Designing a minibinder against methionine salvage pathway dehydratase

The starting design is a 63-residue minibinder that lays two helices against methionine salvage pathway dehydratase from Dialister micraerophilus. All structures and binding outcomes here come from computation, and none has been measured.

Target sequence: MSFDTNANKRFSATYKISSNSYNEAKDIAFATALEQTVECPYSLIENTRIENTLLGNVESLEKISDNCFLATISYDSSICESECVGLLNTLFGNTSLKSNIRLEDISLTDEMYKIYKGPKFGREGIRKLCNIQNGPIFMSAIKPVGYNINELQNLVYKLAKGGCTIIKDDHNLINQSYAPFKERVKACVDALQRANSETGLNCIYVSNISADANEFEERAFLSQEMGVDAVMASAGLVGFPAIKKLAFDKKFNKPIFMHPALTGAWTLSDSCGISPYCYYGKLTRIMGADAVIFASYGGRFGFTKETCISVKKGTETEIGNLKKAFPVPSGGMKWQNFNDMVNTYGDDTIFLVGGALLTHGKDLCESTKFYVQKLSEASKNK

Starting binder: MQSFKEFHKEKAKEFRKILAEAKKKGASEEELKELTNKFIVELFEAYDKFKRERRREYRRRRR

Predicted structure:
């Protein structure tokens, strides 16, 4: 199939190949095209219909630096049909085992975006829920794990009274015996509603629904029934197929926040794994997340500023008719760096502040008011 | 009408020149890596735009 064949019939992946030899990179690109599709010796399919339809096609291979090539490989959509598992296998299944190949980007067909519809709510839906038309959004979390129901609901109340727009469960809060899921979510929803009635604000509570496969959807729908405003899950823990199924279920009508737990094994290397642009920016959005939490520069997890900018670009780049998702940078967020952070990420960003807020002063409500005001000031100063 | 292969080859050539200039001016290995990652993202944005323009051209010829 020619390079200029209608790209709407074939989806593609672009891989960064670590090599200093064009011939080696060419052999690696062809081996990748074979591995991700037919996974057999080429001689078995040479001059067959399978070669002409299913074998991956190397559309381009270009050296971009001394040690780096980009290979774009296209795939016939029939290799994966409508199945998320098939898509992920073809994009980066066995090739994820290579130390010198990184998945940098993907491009699906317009027909595939009828299946992978993206965020149900996106930025506009989340803004409507929290009644914030413009500007950056302040978010925090209830922690630590080990607090009981009353301690956790008191944190929700104080954060919401202080004007914290989005309050999430810590990702470690699941169904521990000292704060069982059902009792925790109900108490946190009630505390939020009490604070909102007192302030007149539309703060929202995000429950953590990450769970084993037989519990995941039950926690999602129970959260919805109990009146949460949104849910949070980690694709690294529960898998993209489970997230996609929930996101596109017409009975589930709450925004989904994607948490980065366990995803660092995929995204930290520059030479293998999946680029943060692709994983956090595009894949989470394509699978239906309305917001994606990721490790910001300036924190303890080592993402560079340029990497973080790339994640934001992935959440908002034009992809078919998909809604934009919110980038949610976290880690290292403190009021002292808000001017820099807002300048980098812009106003269409949810800023997640954890430990710095919780240790700022003695009164969490007053600390939250201070942080909310400082974020607003940073937006106005840019 | 430029093909995808020609588009990619042209952009990669332009970037290799930019990278060479940065090396000549003393950019560190970290700065070169950051520049490369930035280029890769910009290439994907440009590729998406290129595909949209190709689709519009195709539709115009069928009308």
């Amino acid at each position: 199939m020619s390079f200029d064949t209608n790209a709407n019939k074939r989806f593609s992946a672009t891989y960064k190949i670590s090599s200093n030899s064009y011939n080696e990179a060419k052999d690696i690109a062809f081996a990748t095209a074979l591995e991700q599709t037919v996974e057999c010796p080429y001689s078995l399919i040479e001059n067959t219909r399978i070669e002409n339809t299913l074998l991956g096609n190397v559309e381009s291979l270009e050296k971009i630096s001394d040690n780096c090539f980009l290979a774009t490989i296209s795939y016939d959509s029939s290799i994966c049909e409508s199945e998320c598992v098939g898509l992920l296998n073809t994009l980066f299944g066995n090739t994820s085992l290579k130390s010198n190949i990184r998945l940098e980007d993907i491009s699906l067909t317009d027909e595939m975006y009828k299946i992978y519809k993206g965020p149900k709510f996106g930025r506009e839906g989340i803004r409507k829920l929290c009644n914030i038309q413009n500007g950056p959004i302040f978010m925090s979390a209830i922690k630590p794990v080990g607090y009981n129901i009353n301690e956790l609901q008191n944190l929700v109340y104080k954060l919401a009274k202080g004007g914290c727009t989005i309050i999430k469960d810590d990702h470690n809060l699941i169904n521990q015996s000292y704060a069982p899921f059902k009792e925790r979510v109900k108490a946190c929803v009630d505390a939020l509603q009490r604070a909102n009635s007192e302030t007149g604000l539309n703060c929202i509570y995000v429950s953590n629904i990450s769970a084993d496969a037989n519990e995941f959807e039950e926690r999602a729908f129970l959260s919805q029934e109990m009146g949460v405003d949104a849910v949070m899950a980690s694709a690294g823990l529960v898998g993209f197929p489970a997230i996609k199924k929930l996101a596109f279920d017409k009975k589930f009508n709450k925004p989904i926040f994607m948490h980065p737990a366990l995803t660092g094994a995929w995204t930290l290397s520059d030479s293998c794994g999946i680029s943060p642009y692709c994983y956090y920016g595009k894949l989470t959005r394509i699978m239906g997340a309305d917001a994606v939490i990721f490790a910001s520069y300036g924190g303890r997890f080592g993402f560079t500023k340029e990497t973080c900018i790339s994640v934001k670009k992935g959440t908002e780049t034009e992809i078919g008719n998909l809604k934009k998702a919110f980038p949610v940078p976290s880690g290292g967020m403190k009021w002292q760096n808000f001017n820099d952070m807002v300048n980098t990420y812009g106003d269409d960003t949810i800023f997640l502040v954890g430990g710095a807020l919780l240790t700022h002063g003695k009164d969490l409500c007053e600390s939250t008011k201070f942080y909310v005001q400082k974020l607003s000031e940073a937006s106005k100063n840019k | 009408m430029q093909s995808f292969k020609e588009f990619h080859k042209e952009k990669a050539k332009e970037f290799r020149k930019i990278l060479a200039e940065a090396k000549k001016k003393g950019a560190s290995e970290e700065e070169l890596k950051e520049l490369t990652n930035k280029f890769i993202v910009e290439l994907f944005e440009a590729y998406d735009k290129f595909k949209r323009e190709r689709r519009r051209e195709y539709r115009r010829r069928r009308r």

The binder's first helix follows the target's strand and loop from Glu59 to Asp66. On its second helix, Ile40, Val41 and Phe44 cover a patch that includes target Leu70, Glu104, Asp105 and Tyr277. Further along, binder Arg52, Arg54 and Arg55 form salt bridges with target Glu318, Asp4 and Asp110, respectively. Each design mutates the best binder so far, called the template, and is compared with it.

1. What do E42D and K51Q do? Predicted binding is about the same, so the template stays. Glu42 only grazes target Lys313, whereas the shorter Asp42 forms a salt bridge with it. Gln51 gives up the lysine's hydrogen bond to target Ser107 and rests against target Phe3. The gains and losses may cancel.

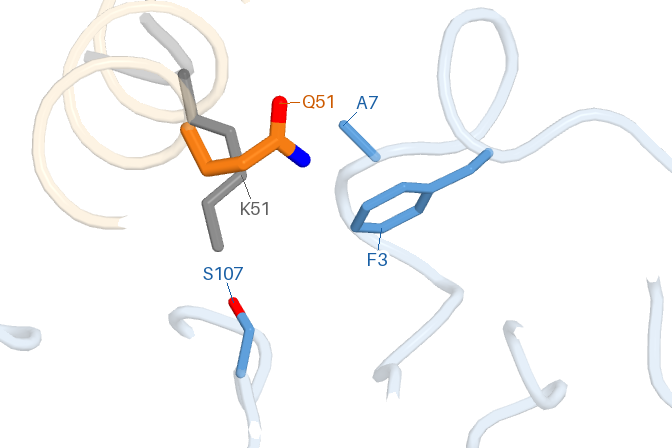
K51Q near target Phe3 and Ser107, with the old side chain gray, the new one orange and target residues blue. Throughout, dashed lines are the polar contacts of just the one model drawn; the text goes by what most predictions agree on, which may be fewer bonds.

2. How does the binder fare with K38Q and F44R? It scores far below the template, with no reliable placement. Lys38 has little contact, but Phe44 lies against target Thr14, Glu104, Asp105 and Tyr277. Arginine is the likelier culprit: despite the acids nearby, its charge may be costly to bury.

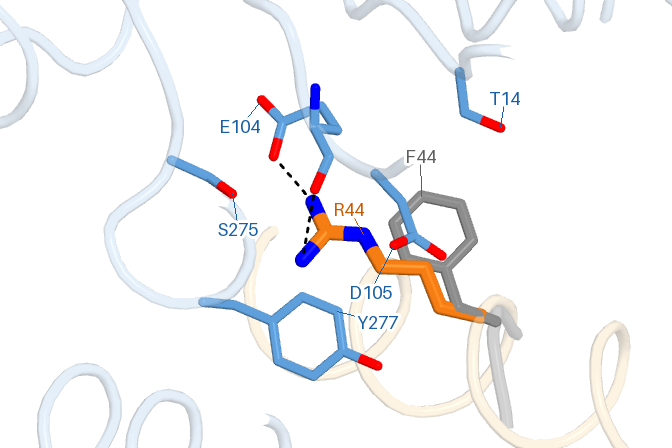
F44R beside target Thr14, Glu104, Asp105 and Tyr277.

3. What follows from K5V and K23E? The pair is predicted to be harmless but no improvement. Val5 settles against target Ser60, while binder His8 loses its contacts there. Glu23 cannot keep the lysine's salt bridge to target Asp66, so that bridge seems dispensable, at least alongside Val5.

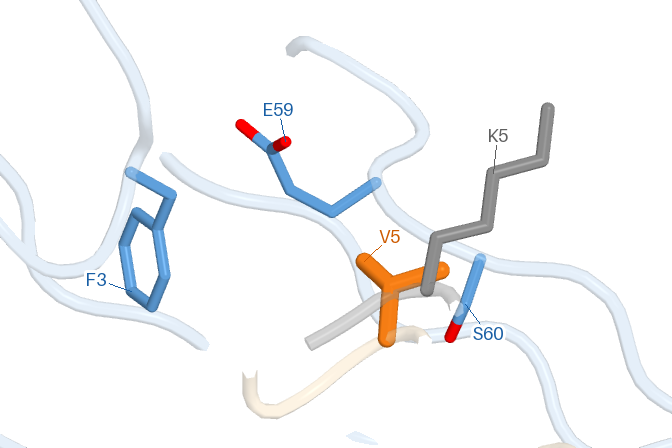
K5V near target Glu59 and Ser60.

4. What happens with R16D and E45D? This design is less likely to bind, by the model, and its position is uncertain. In the template, Arg16 hydrogen-bonds to the backbone of target Lys63, and Glu45 leans on target Lys313. The short aspartates may reach neither partner, and Asp16 adds negative charge near an acidic stretch of the target.

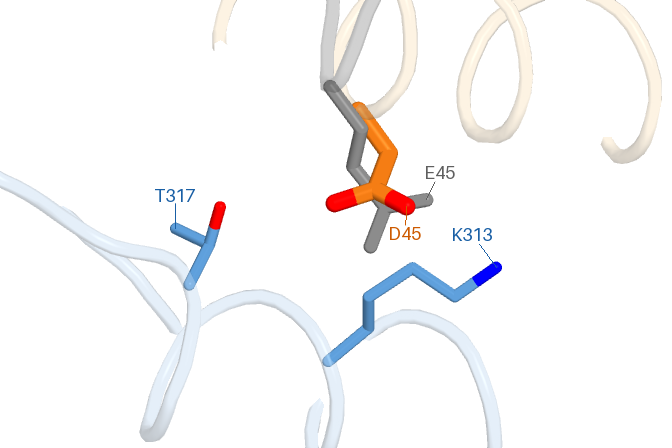
E45D near target Lys313 and Thr317.

5. How do V41F and R55H compare with the template? They make a poorer predicted binder, which the model cannot place with confidence. Val41 fits among target Tyr277, Ser310 and Lys313, where a phenyl ring may be too bulky. Histidine, mostly uncharged, is also a weak substitute for Arg55 in its salt bridge to target Asp110. Either could be responsible.

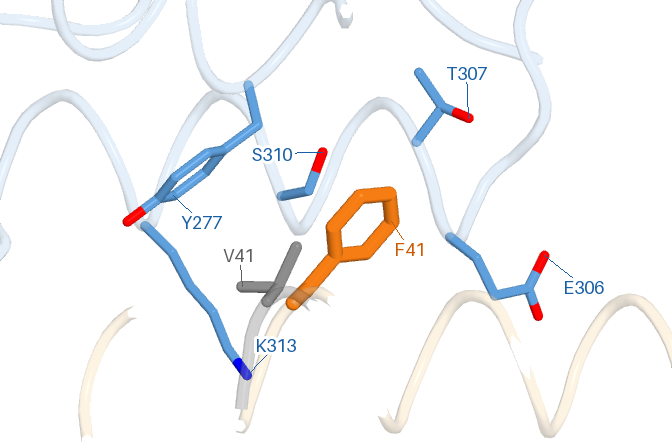
V41F among target Tyr277, Ser310 and Lys313.

6. What is the effect of F4V and L19E? Together they are predicted to impair binding, and no dependable pose emerges. Phe4 covers target Glu59 and Thr72, and Leu19 touches target Ser65. Valine offers less surface, while glutamate brings a charge close to target Asp66, so both may loosen the first helix.

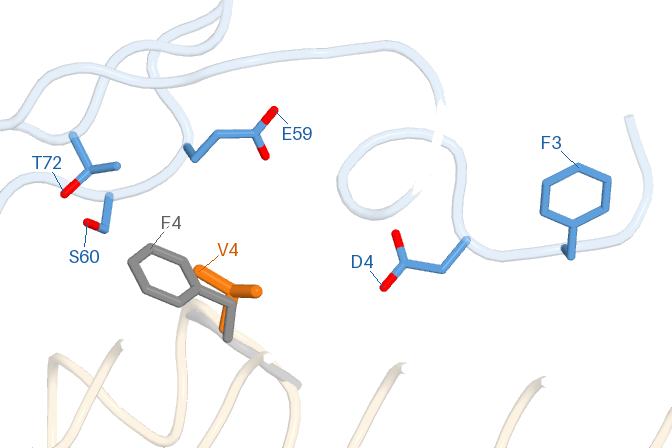
F4V near target Asp4, Glu59 and Thr72.

7. Where do T36L and F44K leave the design? It scores far below the template and has no convincing fit. Leucine enlarges a side chain that touches target Ile64, and lysine replaces the ring beside target Tyr277. The resemblance to design 2 suggests that a long, positive side chain suits position 44 badly.

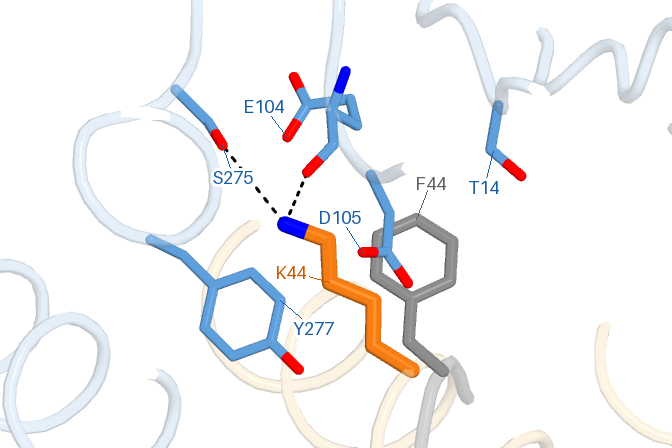
F44K beside target Glu104, Asp105 and Tyr277.

8. What comes of I18T and I40L? They are predicted to improve binding, and this design becomes the template. Position 18 has no lasting target contact before or after. Leu40 meets the same target residues as the isoleucine: Ile64, Leu70 and Glu104. Its different branching may fit better and favor the helix, but the contacts do not explain the gain.

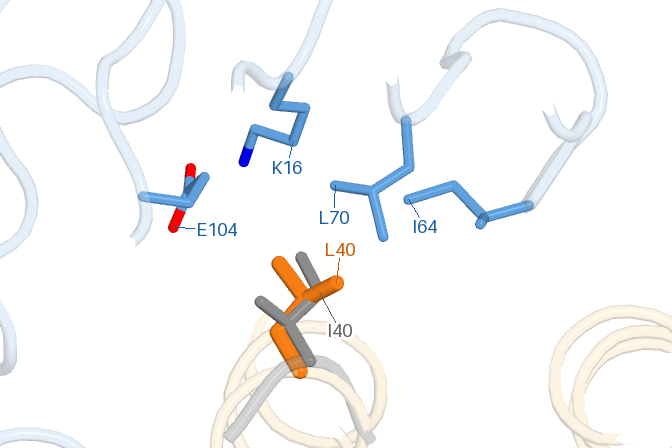
I40L among target Ile64, Leu70 and Glu104.

9. How does the template respond to L43Y and F44R? The result is a far poorer predicted binder, without a trustworthy pose. Leu43 only brushes target Leu70, and the larger tyrosine may crowd it. Still, a positive residue at 44 has now accompanied a large drop with three different partner mutations, which points to it as the shared cause.

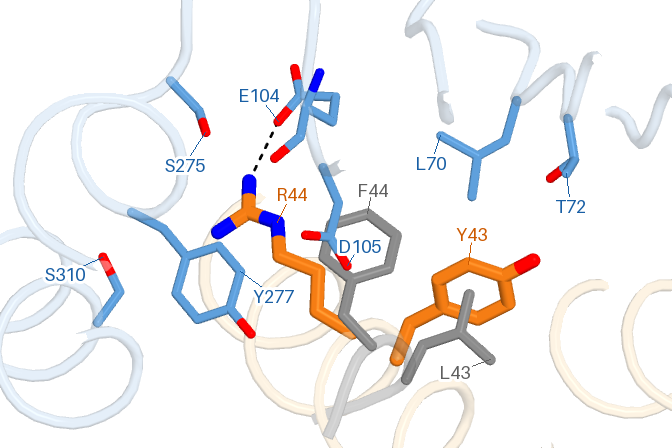
F44R and L43Y near target Leu70, Glu104, Asp105 and Tyr277.

10. Do K9A and D48N make a difference? They leave predicted binding essentially unchanged and are not kept. Ala9 retains little of the lysine's contact with target Glu62. Neutral Asn48 loses the salt bridge to target Lys282, but keeps a hydrogen bond to target Thr317 and adds one to the backbone of target Glu318, perhaps compensating.

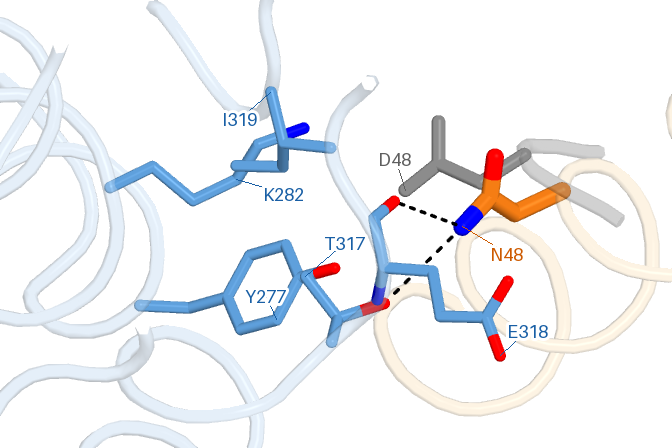
D48N near target Lys282, Thr317 and Glu318.

11. What do E45I and R59K bring? The design is more likely to bind, by the model, and takes over as the template. Glu45 lies against target Lys313, while Ile45 reaches target Tyr277 as well. Lys59 loses the arginine's salt bridge to target Asp110. Extra nonpolar packing at 45 is the plausible reason for the gain, though neither mutation is tested alone.

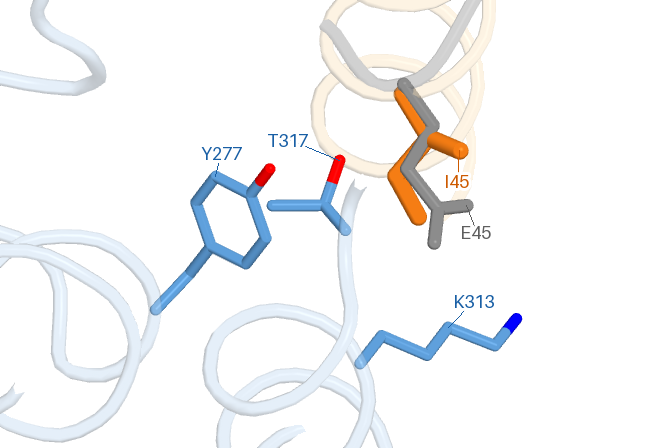
E45I beside target Tyr277 and Lys313.

12. What results from F44H and K49E? The combination is predicted to be harmful. His44 keeps most of the phenylalanine's neighbors but loses target Leu70, and Glu49 gives up the lysine's faint contact with target Glu318. Binder Asp48 also loses its hydrogen bond to target Thr317. A polar ring may suit position 44 poorly, or the new acid may repel target Glu318.

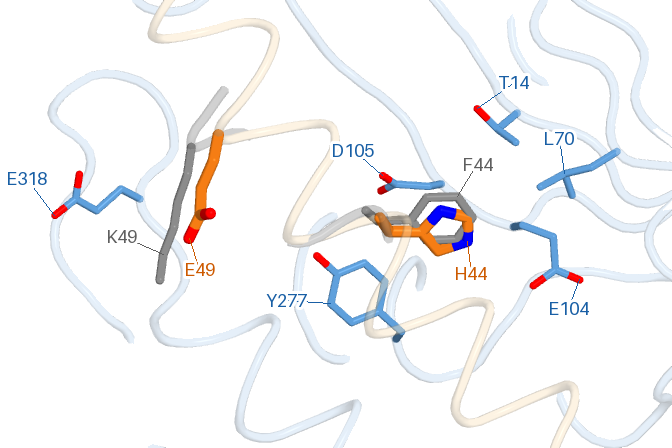
F44H and K49E with target Leu70, Tyr277 and Glu318.

13. How do D48E and K51Q work out? They score level with the template, which stays. Glu48 keeps the salt bridge to target Lys282 and remains near the like charge of target Asp105, but its hydrogen bond moves from target Thr317 to Ser107. Gln51 again leaves target Ser107 for Phe3. Both positions appear to accept alternative polar side chains.

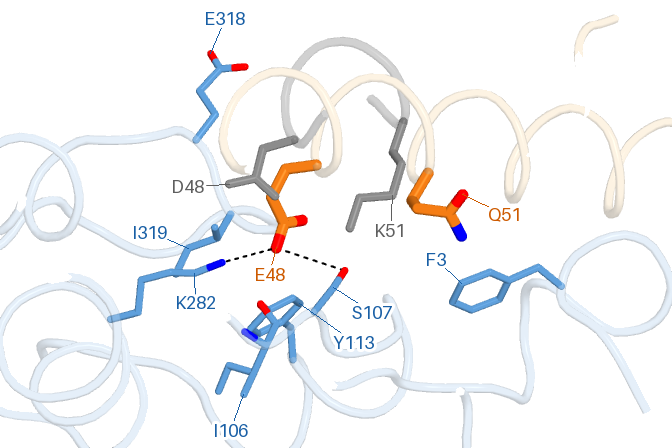
D48E and K51Q near target Phe3, Ser107 and Lys282.

14. What about R16Q and K49Y? Their predicted effect is neutral, and they are set aside. Gln16 hydrogen-bonds to the backbone of target Ile64, where arginine uses that of Lys63. Tyr49, like the lysine, hardly meets target Glu318. Position 16 may need a donor with enough reach more than a positive charge.

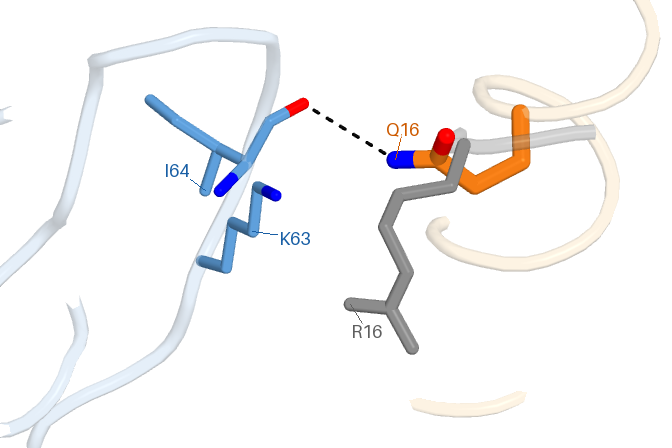
R16Q beside target Lys63 and Ile64.

15. What changes with F44A and Y47F? The design scores above the template and replaces it. Ala44 still touches target Asp105 and Tyr277 but lets go of Thr14, Leu70 and Glu104. Tyr47 has no stable contact in the template, whereas Phe47 lies against target Phe3 and Ser107. A smaller residue at 44 may let the helix settle and engage that ring. The credit cannot be divided, but position 44 evidently does not need an aromatic side chain here.

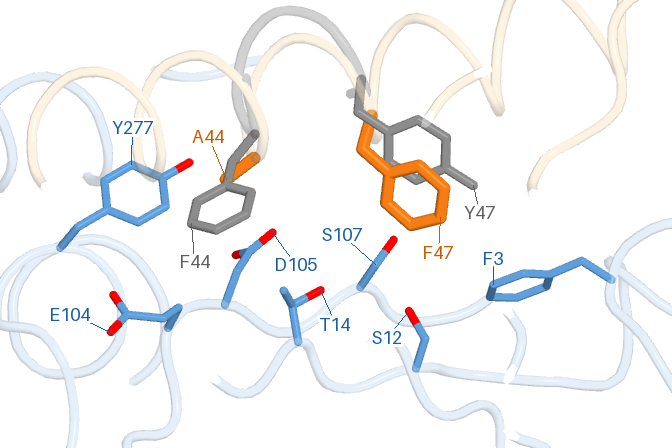
F44A and Y47F with target Phe3, Asp105, Ser107 and Tyr277.

The best design overall carries I18T, I40L, F44A, E45I, Y47F and R59K. It is a far better predicted binder than the start, and its interface is modelled with confidence.

Final binder: MQSFKEFHKEKAKEFRKTLAEAKKKGASEEELKELTNKFLVELAIAFDKFKRERRREYKRRRR

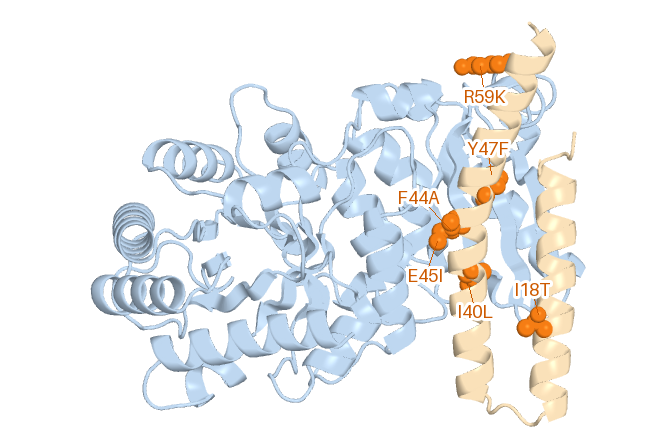
The final complex, with the target pale blue, the binder pale orange and side chains that differ from the start as orange spheres.

The predictions favor a nonpolar face on the binder's second helix: Leu40 against target Leu70 and Glu104, compact Val41 and Ala44 with Ile45 around target Tyr277, and Phe47 against target Phe3. Polar residues border it, with an acid or amide at 48 and arginines at 52, 54 and 55 facing target acids. On the first helix, the favored designs keep Phe4, Phe15 and Leu19, with a long hydrogen-bond donor at 16.

The clearest thing to avoid is arginine or lysine at binder position 44, despite the target acids beside it. Since the mutations all come in pairs, the evidence is weaker against histidine at 44, large rings at 41 or 43, valine at 4, and acids at 16, 19 or 45.